# Refining a minibinder against a pistil-specific extensin-like protein

The binder covers a surface of strands and loops on a pistil-specific extensin-like protein from Brassicaceae, where aromatic and aliphatic side chains mix with positively charged ones. It is a 74-residue minibinder that meets the target mainly through its second and third helices.

Target sequence: MGFIVKPPVYPPTKAPVKPPVSPPTKPPVTPPVYPPKFNRSLVAVRGTVYCKSCKYAAFNTLLGAKPIEGATVKLVCKSKKNITSETTTDKNGYFLLLAPKTVTNFGFRGCRVYLVKSKDYKCSKVSKLFGGDVGAELKPERRPGKGTVVVNTLTYGLFNVGPFAFNPTCPK

Starting binder: DDEEDEKLEKLFQKLIRRAEKAKGRTRRRLIRKLAIILARMISRAAGNPRRLARLEKLQEQLAEIFDKIAKEEN

Backbone model:
């Protein structure tokens, strides 16, 4: 009996760091822990974008909808000179939009997120779903322990919008 | 958190089974409720691609029930 167990030929790639399972944080439904988050933070906005089904397009719903990659969403924050930022959705229809560093969580009520345009000309008419057409209000992420994200060593306060959708051009 | 997501999924599956057995107006009401629950689950799953992919399957499941109803009513 003789075989040689070879060590791996490649240096081990560091596995993506599994986020440690956070200690189970059971958010009590209690008055805000003192005080609520008053610290200034950067703003990130997340959401998803879909193409509505032709069968159900008349309804304001995601029934039969499919995520859409390459959709452009735009943040507009009111200021003397409006502050804007854009991003596009990934293959799952997900976006994470990082506001410019001049935008803080104290001013988030002056910001809105718009669904702008689709990469797919057959599914490009902005729908009313969750206000993507007129500008969606930012909703702070309230789940305990989930209200921030780190991107490039910077910590952002998370806000949610959507989901948004386009109405398709449907065959006759 | 995870408990709320699990609760919503259990509720969705329970209502799916009820919608499959129900008829007429009751069935249509259940489907509207299912669509609302699904939209809430999608909103909560932002940033979680595995969960978003799973929720796409639930969207398809609901659409199949809707199609079945549309055929029966024609």
């Amino acid at each position: 009996m003789g075989f040689i167990v070879k060590p791996p030929v490649y240096p081990p790639t560091k596995a993506p760091v599994k986020p440690p399972v956070s200690p189970p944080t059971k958010p009590p439904v209690t008055p805000p822990v003192y005080p609520p988050k008053f610290n200034r933070s950067l703003v990130a906005v997340r959401g998803t974008v879909y193409c509505k089904s032709c069968k159900y397009a008349a309804f304001n719903t995601l029934l039969g909808a499919k995520p859409i990659e390459g959709a452009t969403v735009k943040l507009v924050c009111k200021s003397k000179k409006n502050i804007t930022s854009e991003t596009t959705t990934d293959k799952n229809g997900y976006f994470l939009l990082l506001a410019p560093k001049t935008v803080t969580n104290f001013g988030f009520r002056g910001c809105r997120v718009y669904l702008v345009k689709s990469k797919d000309y057959k599914c490009s008419k902005v729908s009313k779903l969750f206000g993507g057409d007129v500008g969606a209000e930012l909703k702070p992420e309230r789940r305990p322990g989930k209200g921030t994200v780190v991107v490039n060593t910077l910590t952002y306060g998370l806000f949610n919008v959507g989901p948004f959708a386009f109405n398709p051009t449907c065959p006759k | 958190d995870d408990e709320e997501d699990e609760k919503l999924e259990k509720l969705f599956q329970k209502l799916i089974r009820r919608a499959e057995k129900a008829k007429g107006r009751t069935r249509r009401r259940l489907i509207r409720k299912l669509a609302i629950i699904l939209a809430r689950m999608i909103s909560r799953a932002a940033g979680n691609p595995r969960r978003l992919a799973r929720l796409e399957k639930l969207q398809e499941q609901l659409a199949e029930i809707f199609d079945k109803i549309a055929k029966e009513e024609n």

Every structure and binding outcome here is computed, not measured. Each design is compared with the baseline, the best design so far. Target residues are always labelled as such; all others are the binder's.

## Design 1

Arginine goes in place of Phe66, which packs against target Tyr56 and Leu63 from helix 3. The predicted effect is negative, and no reliable binding arrangement emerges. A charged group probably suits this hydrophobic patch poorly.

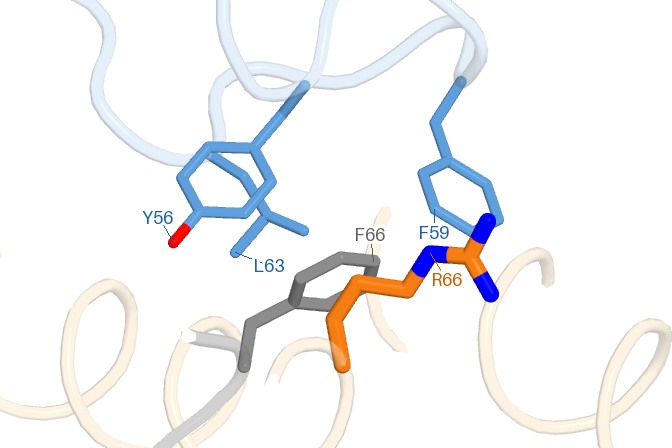
Arginine in place of Phe66 near target Tyr56, Phe59 and Leu63, with the old side chain gray, the new one orange and target residues blue. Each close-up shows one of several predicted models, with close polar atoms joined by dashes; some don't hold up in repeat predictions, and the text doesn't count them.

## Design 2

Tyrosine goes in place of Ile42, which rests on target Tyr50 and Pro163, and leucine in place of Asp67, which forms a salt bridge with target Lys55 and a hydrogen bond with target Tyr56. The pair is predicted to destabilize the complex, leaving the binder's placement uncertain. Crowding at position 42 or lost charge pairing at 67 could be responsible.

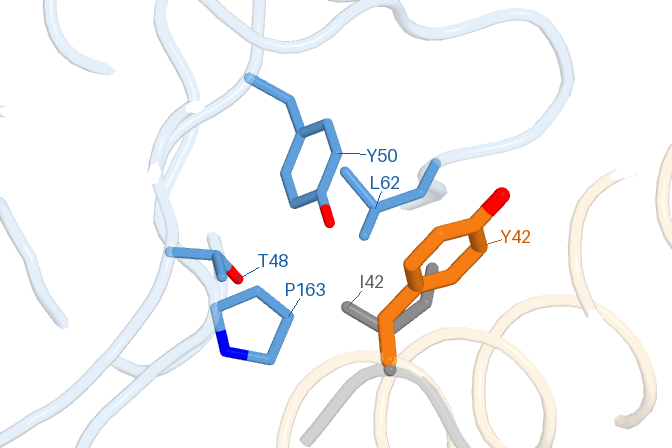
Tyrosine in place of Ile42, beside target Tyr50, Leu62 and Pro163.

## Design 3

This design has phenylalanine in place of Ala46, a loop residue against target Arg46 and Tyr94, and glutamate in place of Asp67, the partner of target Lys55. Their predicted effect is negative, with no dependable model of the complex. Glutamate keeps the charge, so the ring's bulk is a suspect, although the longer acid could also fit badly.

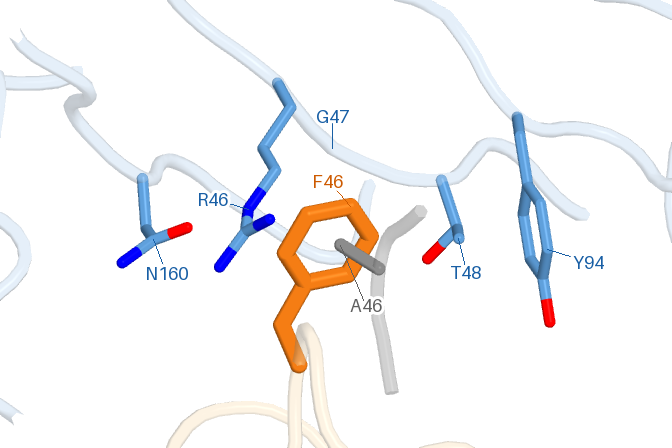
Phenylalanine in place of Ala46, near target Arg46, Tyr94 and Asn160.

## Design 4

Helix 2 receives glutamine in place of Ala35, which grazes target Thr61, and methionine in place of Ser43, which grazes target Gly162 and Pro163. Together they are predicted to stabilize the complex, and both enter the baseline.

Gln35 hydrogen-bonds to target Thr61, Met43 packs on target Asn160, and Phe66 reaches target Phe59. Helix 3 loses some contacts, including the salt bridge from Glu60 to target Lys66. The longer side chains seem to bridge gaps, though their contributions cannot be separated.

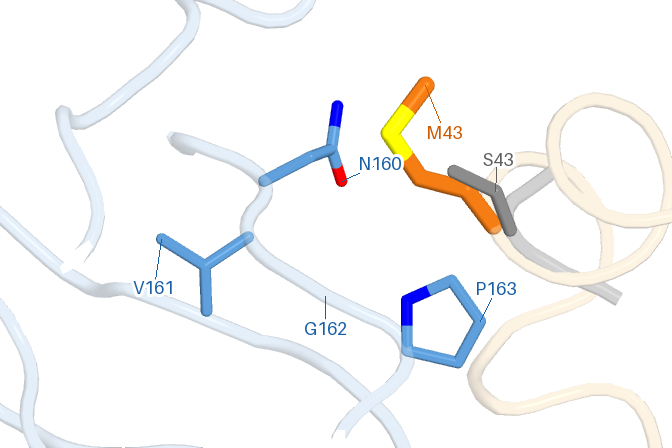
Methionine in place of Ser43, alongside target Asn160, Gly162 and Pro163.

## Design 5

Glutamate goes in place of Leu38, a helix 2 residue without a lasting target contact. The predicted effect is strongly negative, and the binder finds no convincing position. The contacts do not explain this; perhaps the charge goes uncompensated in this particular design.

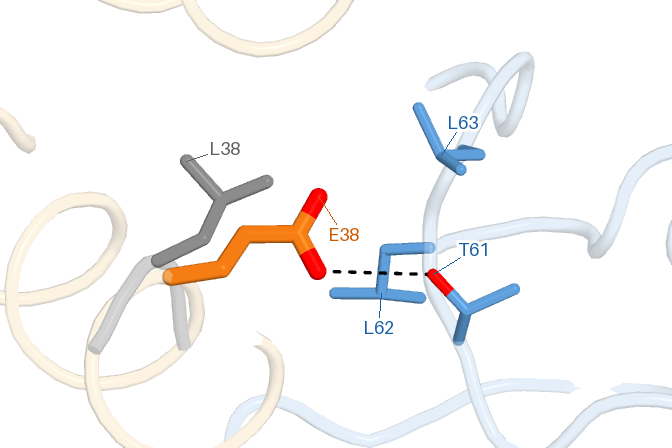
Glutamate in place of Leu38, near target Thr61, Leu62 and Leu63.

## Design 6

Here leucine stands in place of Phe66, which packs on target Tyr56, Phe59 and Leu63, and serine in place of Asp67, which bonds to target Lys55 and Tyr56. The swaps are predicted to destabilize the complex greatly, and no trustworthy arrangement results. Trimming a hydrophobic contact while removing the neighbouring salt bridge may loosen this end of helix 3.

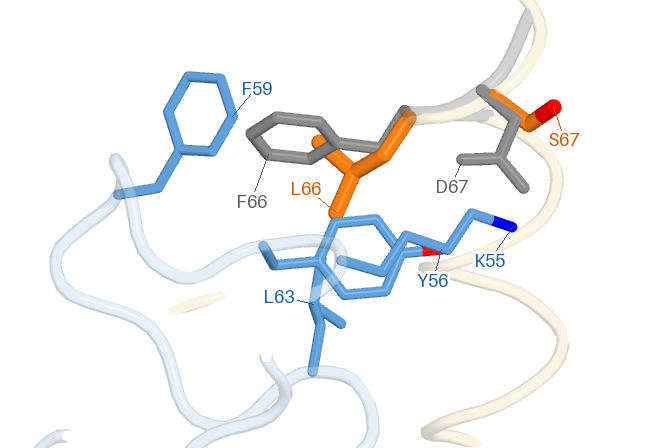
Leucine in place of Phe66 and serine in place of Asp67, laid onto the earlier pose by target Lys55, Tyr56, Phe59 and Leu63.

## Design 7

Tyrosine goes in place of Arg44, which packs on target Arg143 and makes a backbone hydrogen bond to it, bringing two positive charges together. The predicted effect is positive, so Tyr44 joins the baseline.

Both contacts survive, and Pro49 now meets target Asn92, while Gln59 loses a hydrogen bond to the backbone of target Leu62. The likely benefit is relief of repulsion, and aromatic rings also pack well against arginine.

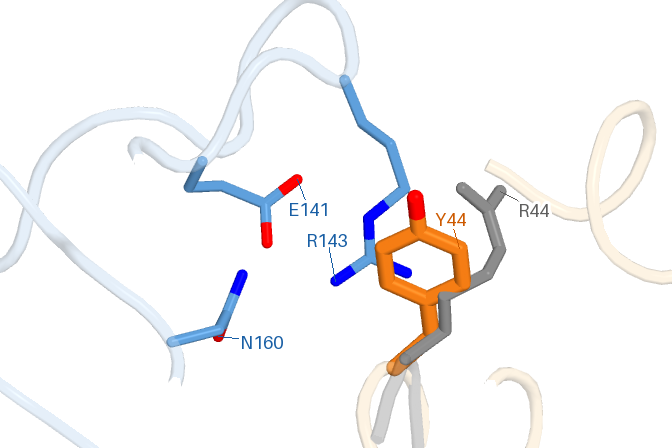
Tyrosine in place of Arg44, near target Glu141, Arg143 and Asn160.

## Design 8

The updated baseline receives glutamate in place of Leu38, which still has no consistent target partner. Again the swap is predicted to destabilize the complex severely, and the placement is unresolved. Tyr44 evidently does not offset the cost.

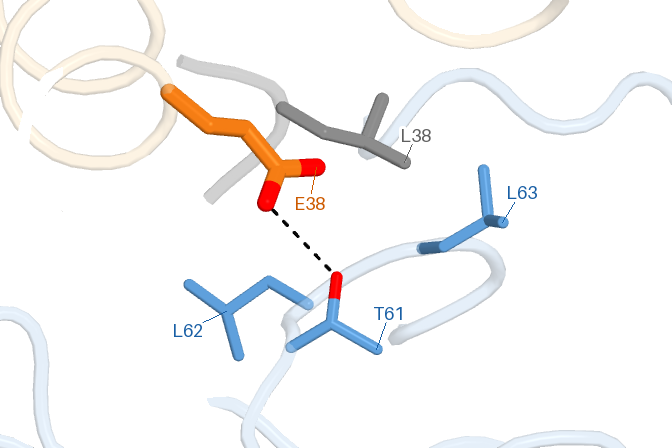
Glutamate in place of Leu38, with target Thr61, Leu62 and Leu63.

## Design 9

Glutamate in place of Leu38, which lacks a regular contact, comes with leucine in place of Ala39, which touches target Phe130. This combination is predicted to stabilize the complex and becomes the baseline.

Glu38 packs on target Thr61 and hydrogen-bonds to it and to the backbone of target Leu62 and Leu63. Leu39 lies against target Asn60, Thr61, Leu62 and Phe130. Ile42 gains target Leu62, Gln59 and Ala63 gain target Leu63, and Gln35 loses its hydrogen bond.

Only Leu39 separates this design from the previous one. Its packing may hold the target loop where backbone NH groups can satisfy the carboxylate. Leu39 without Glu38 is untested.

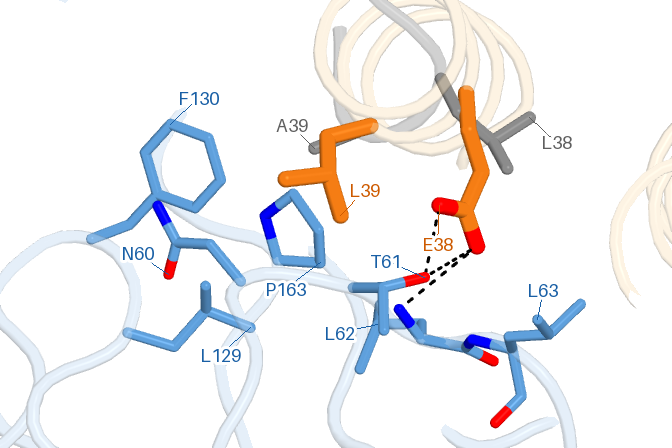
Leucine in place of Ala39 and glutamate in place of Leu38, by target Asn60 to Leu63 and Phe130.

## Design 10

Glutamine goes in place of Asp2, which brushes target Lys146, and tryptophan in place of Glu38, which bonds to the target's Thr61 loop. The predicted effect is strongly negative.

The binder shifts: Trp38 packs on target Tyr50 and Leu62, Gln2 holds no contact, and Asp5 loses a salt bridge to target Arg143. Losing the glutamate's hydrogen bonds is a plausible cause, but neither swap is isolated.

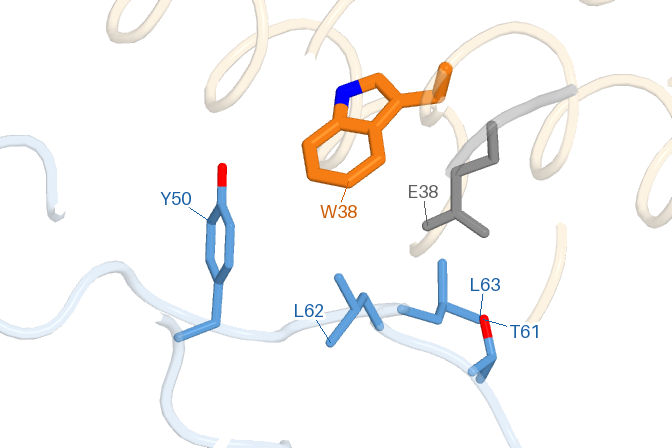
Tryptophan in place of Glu38, near target Tyr50, Thr61, Leu62 and Leu63.

## Design 11

Phenylalanine goes in place of Gly47, a loop residue just reaching target Tyr94. The complex is predicted to be heavily destabilized.

Phe47 packs on target Arg46 and makes a backbone hydrogen bond to target Arg143, but the binder moves, costing Glu38 its bond to target Leu62 and Leu39 its contact with target Thr61. The loop may need glycine's small size or flexibility.

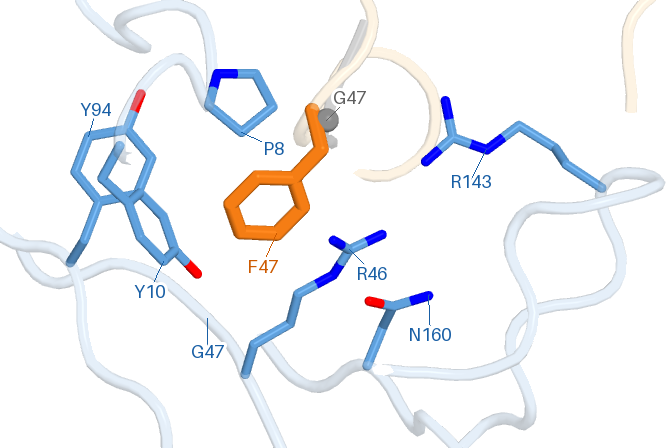
Phenylalanine in place of Gly47 near target Arg46, Tyr94 and Arg143, with the old binder laid onto the new pose.

## Design 12

This design has leucine in place of Phe66, which covers target Tyr56, Phe59 and Leu63. The predicted effect is neutral, and the baseline stands. Leucine keeps target Tyr56 and Leu63, so hydrophobic character seems to suffice. That casts suspicion on Ser67 in design 6, although the baseline has since changed.

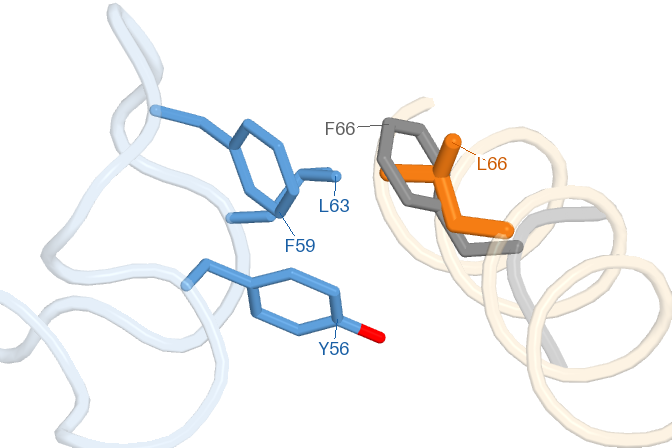
Leucine in place of Phe66, facing target Tyr56, Phe59 and Leu63.

## Design 13

Valine goes in place of Ile65, a helix 3 residue with no persistent target contact. Predicted stability is essentially unchanged, and Ile65 stays. Valine also remains clear of the target, which probably explains the indifference.

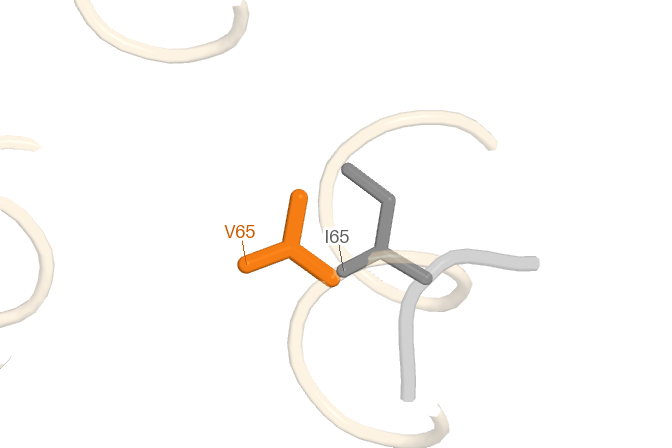
Valine in place of Ile65, with no target residue close enough to draw.

## Design 14

Helix 3 receives leucine in place of Gln59, which packs on target Leu63. The predicted effect is negative. Leu59 only skims that residue, and Leu39 loses target Thr61. Glutamine's reach may matter more here than added hydrophobicity.

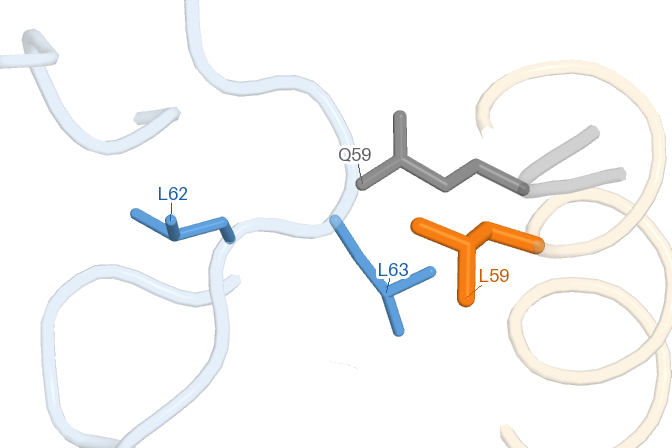
Leucine in place of Gln59, beside target Leu62 and Leu63.

## Design 15

Arginine goes in place of Leu52, which lightly touches target Tyr50 from helix 3. The swap is predicted to destabilize the complex sharply, with no credible placement. So faint a contact hardly explains this; the long, charged side chain might disturb the binder's own packing.

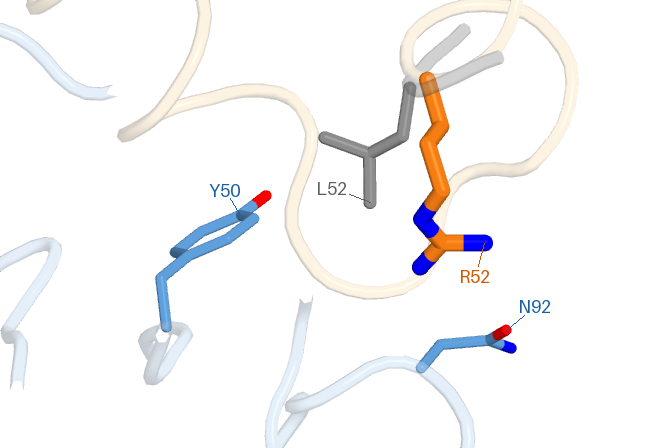
Arginine in place of Leu52, laid onto the earlier pose near target Tyr50 and Asn92.

## Design 16

Isoleucine goes in place of Ala63, which sits against target Leu63. The predicted effect is positive, and the swap is carried forward. Ile63 keeps that contact and adds target Tyr56, probably filling space on the hydrophobic patch it shares with Phe66.

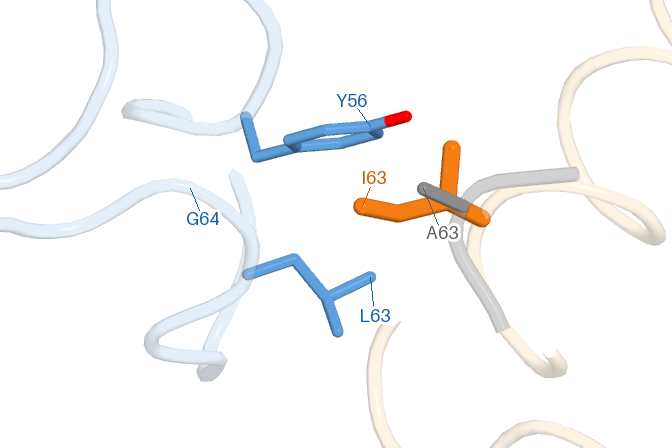
Isoleucine in place of Ala63, near target Tyr56, Leu63 and Gly64.

## Design 17

At the start of helix 3, tyrosine goes in place of Pro49, now only marginally in contact with target Asn92. The predicted effect is negligible, so proline remains. Tyr49 packs on and hydrogen-bonds to that asparagine, perhaps merely replacing bonds to water.

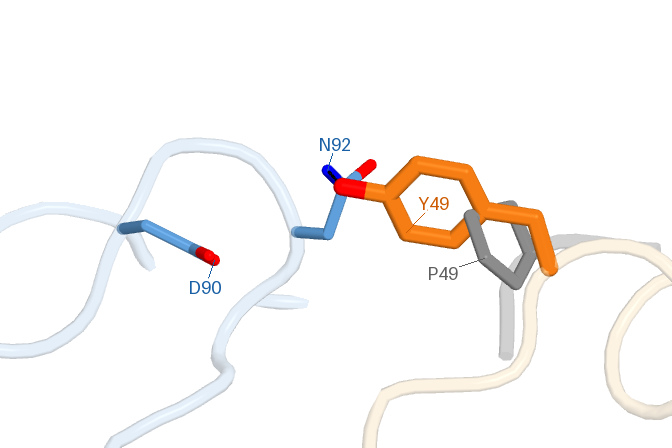
Tyrosine in place of Pro49, by target Asp90 and Asn92.

## Design 18

Phenylalanine goes in place of Ile69, which has no sustained target contact on helix 3. The swap is predicted to leave stability about the same and is not kept. Phe69 also finds no partner. Hydrogen bonds appear from Gln35 to the backbone of target Asn60 and from Asp67 to target Tyr56, without evident benefit.

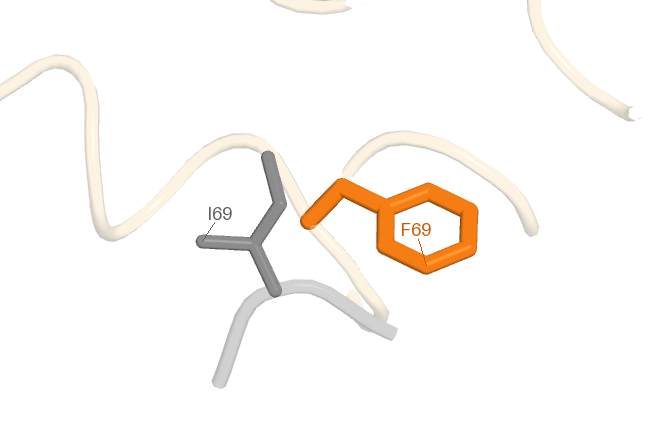
Phenylalanine in place of Ile69, with no target residue near enough to show.

## The resulting binder

Design 16 is the best overall, carrying Gln35, Glu38, Leu39, Met43, Tyr44 and Ile63. Its interface is modelled with confidence, and its predicted binding is far better than the starting binder's.

Final binder: DDEEDEKLEKLFQKLIRRAEKAKGRTRRRLIRKLQIIELRMIMYAAGNPRRLARLEKLQEQLIEIFDKIAKEEN

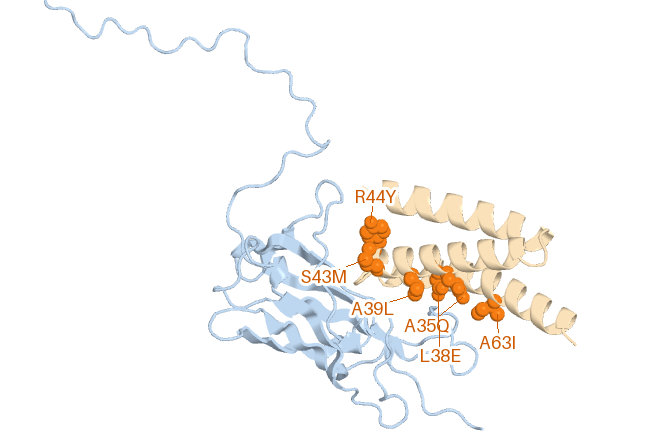
The final complex, with the target pale blue, the binder pale orange and side chains that differ from the start as orange spheres.

## What this target wants

The predictions favor a binder built around the target loop from Lys55 to Leu63. On helix 2, Glu38 hydrogen-bonds to that loop, and is favored only with Leu39 packing beside it. Ile42 covers target Tyr50, Leu62 and Pro163, Met43 reaches target Asn160, and a neutral aromatic at 44 suits target Arg143.

On helix 3, the models prefer glutamine at 59 and hydrophobic side chains at 63 and 66, against target Tyr56 and Leu63. Asp67 pairs with target Lys55; every design replacing it fares worse, though always alongside another swap.

The predictions argue against arginine at 44, 52 or 66, glutamate at 38 beside Ala39, and phenylalanine at 47. Large rings at 38, 42 and 46 are also doubtful, on evidence from paired swaps alone.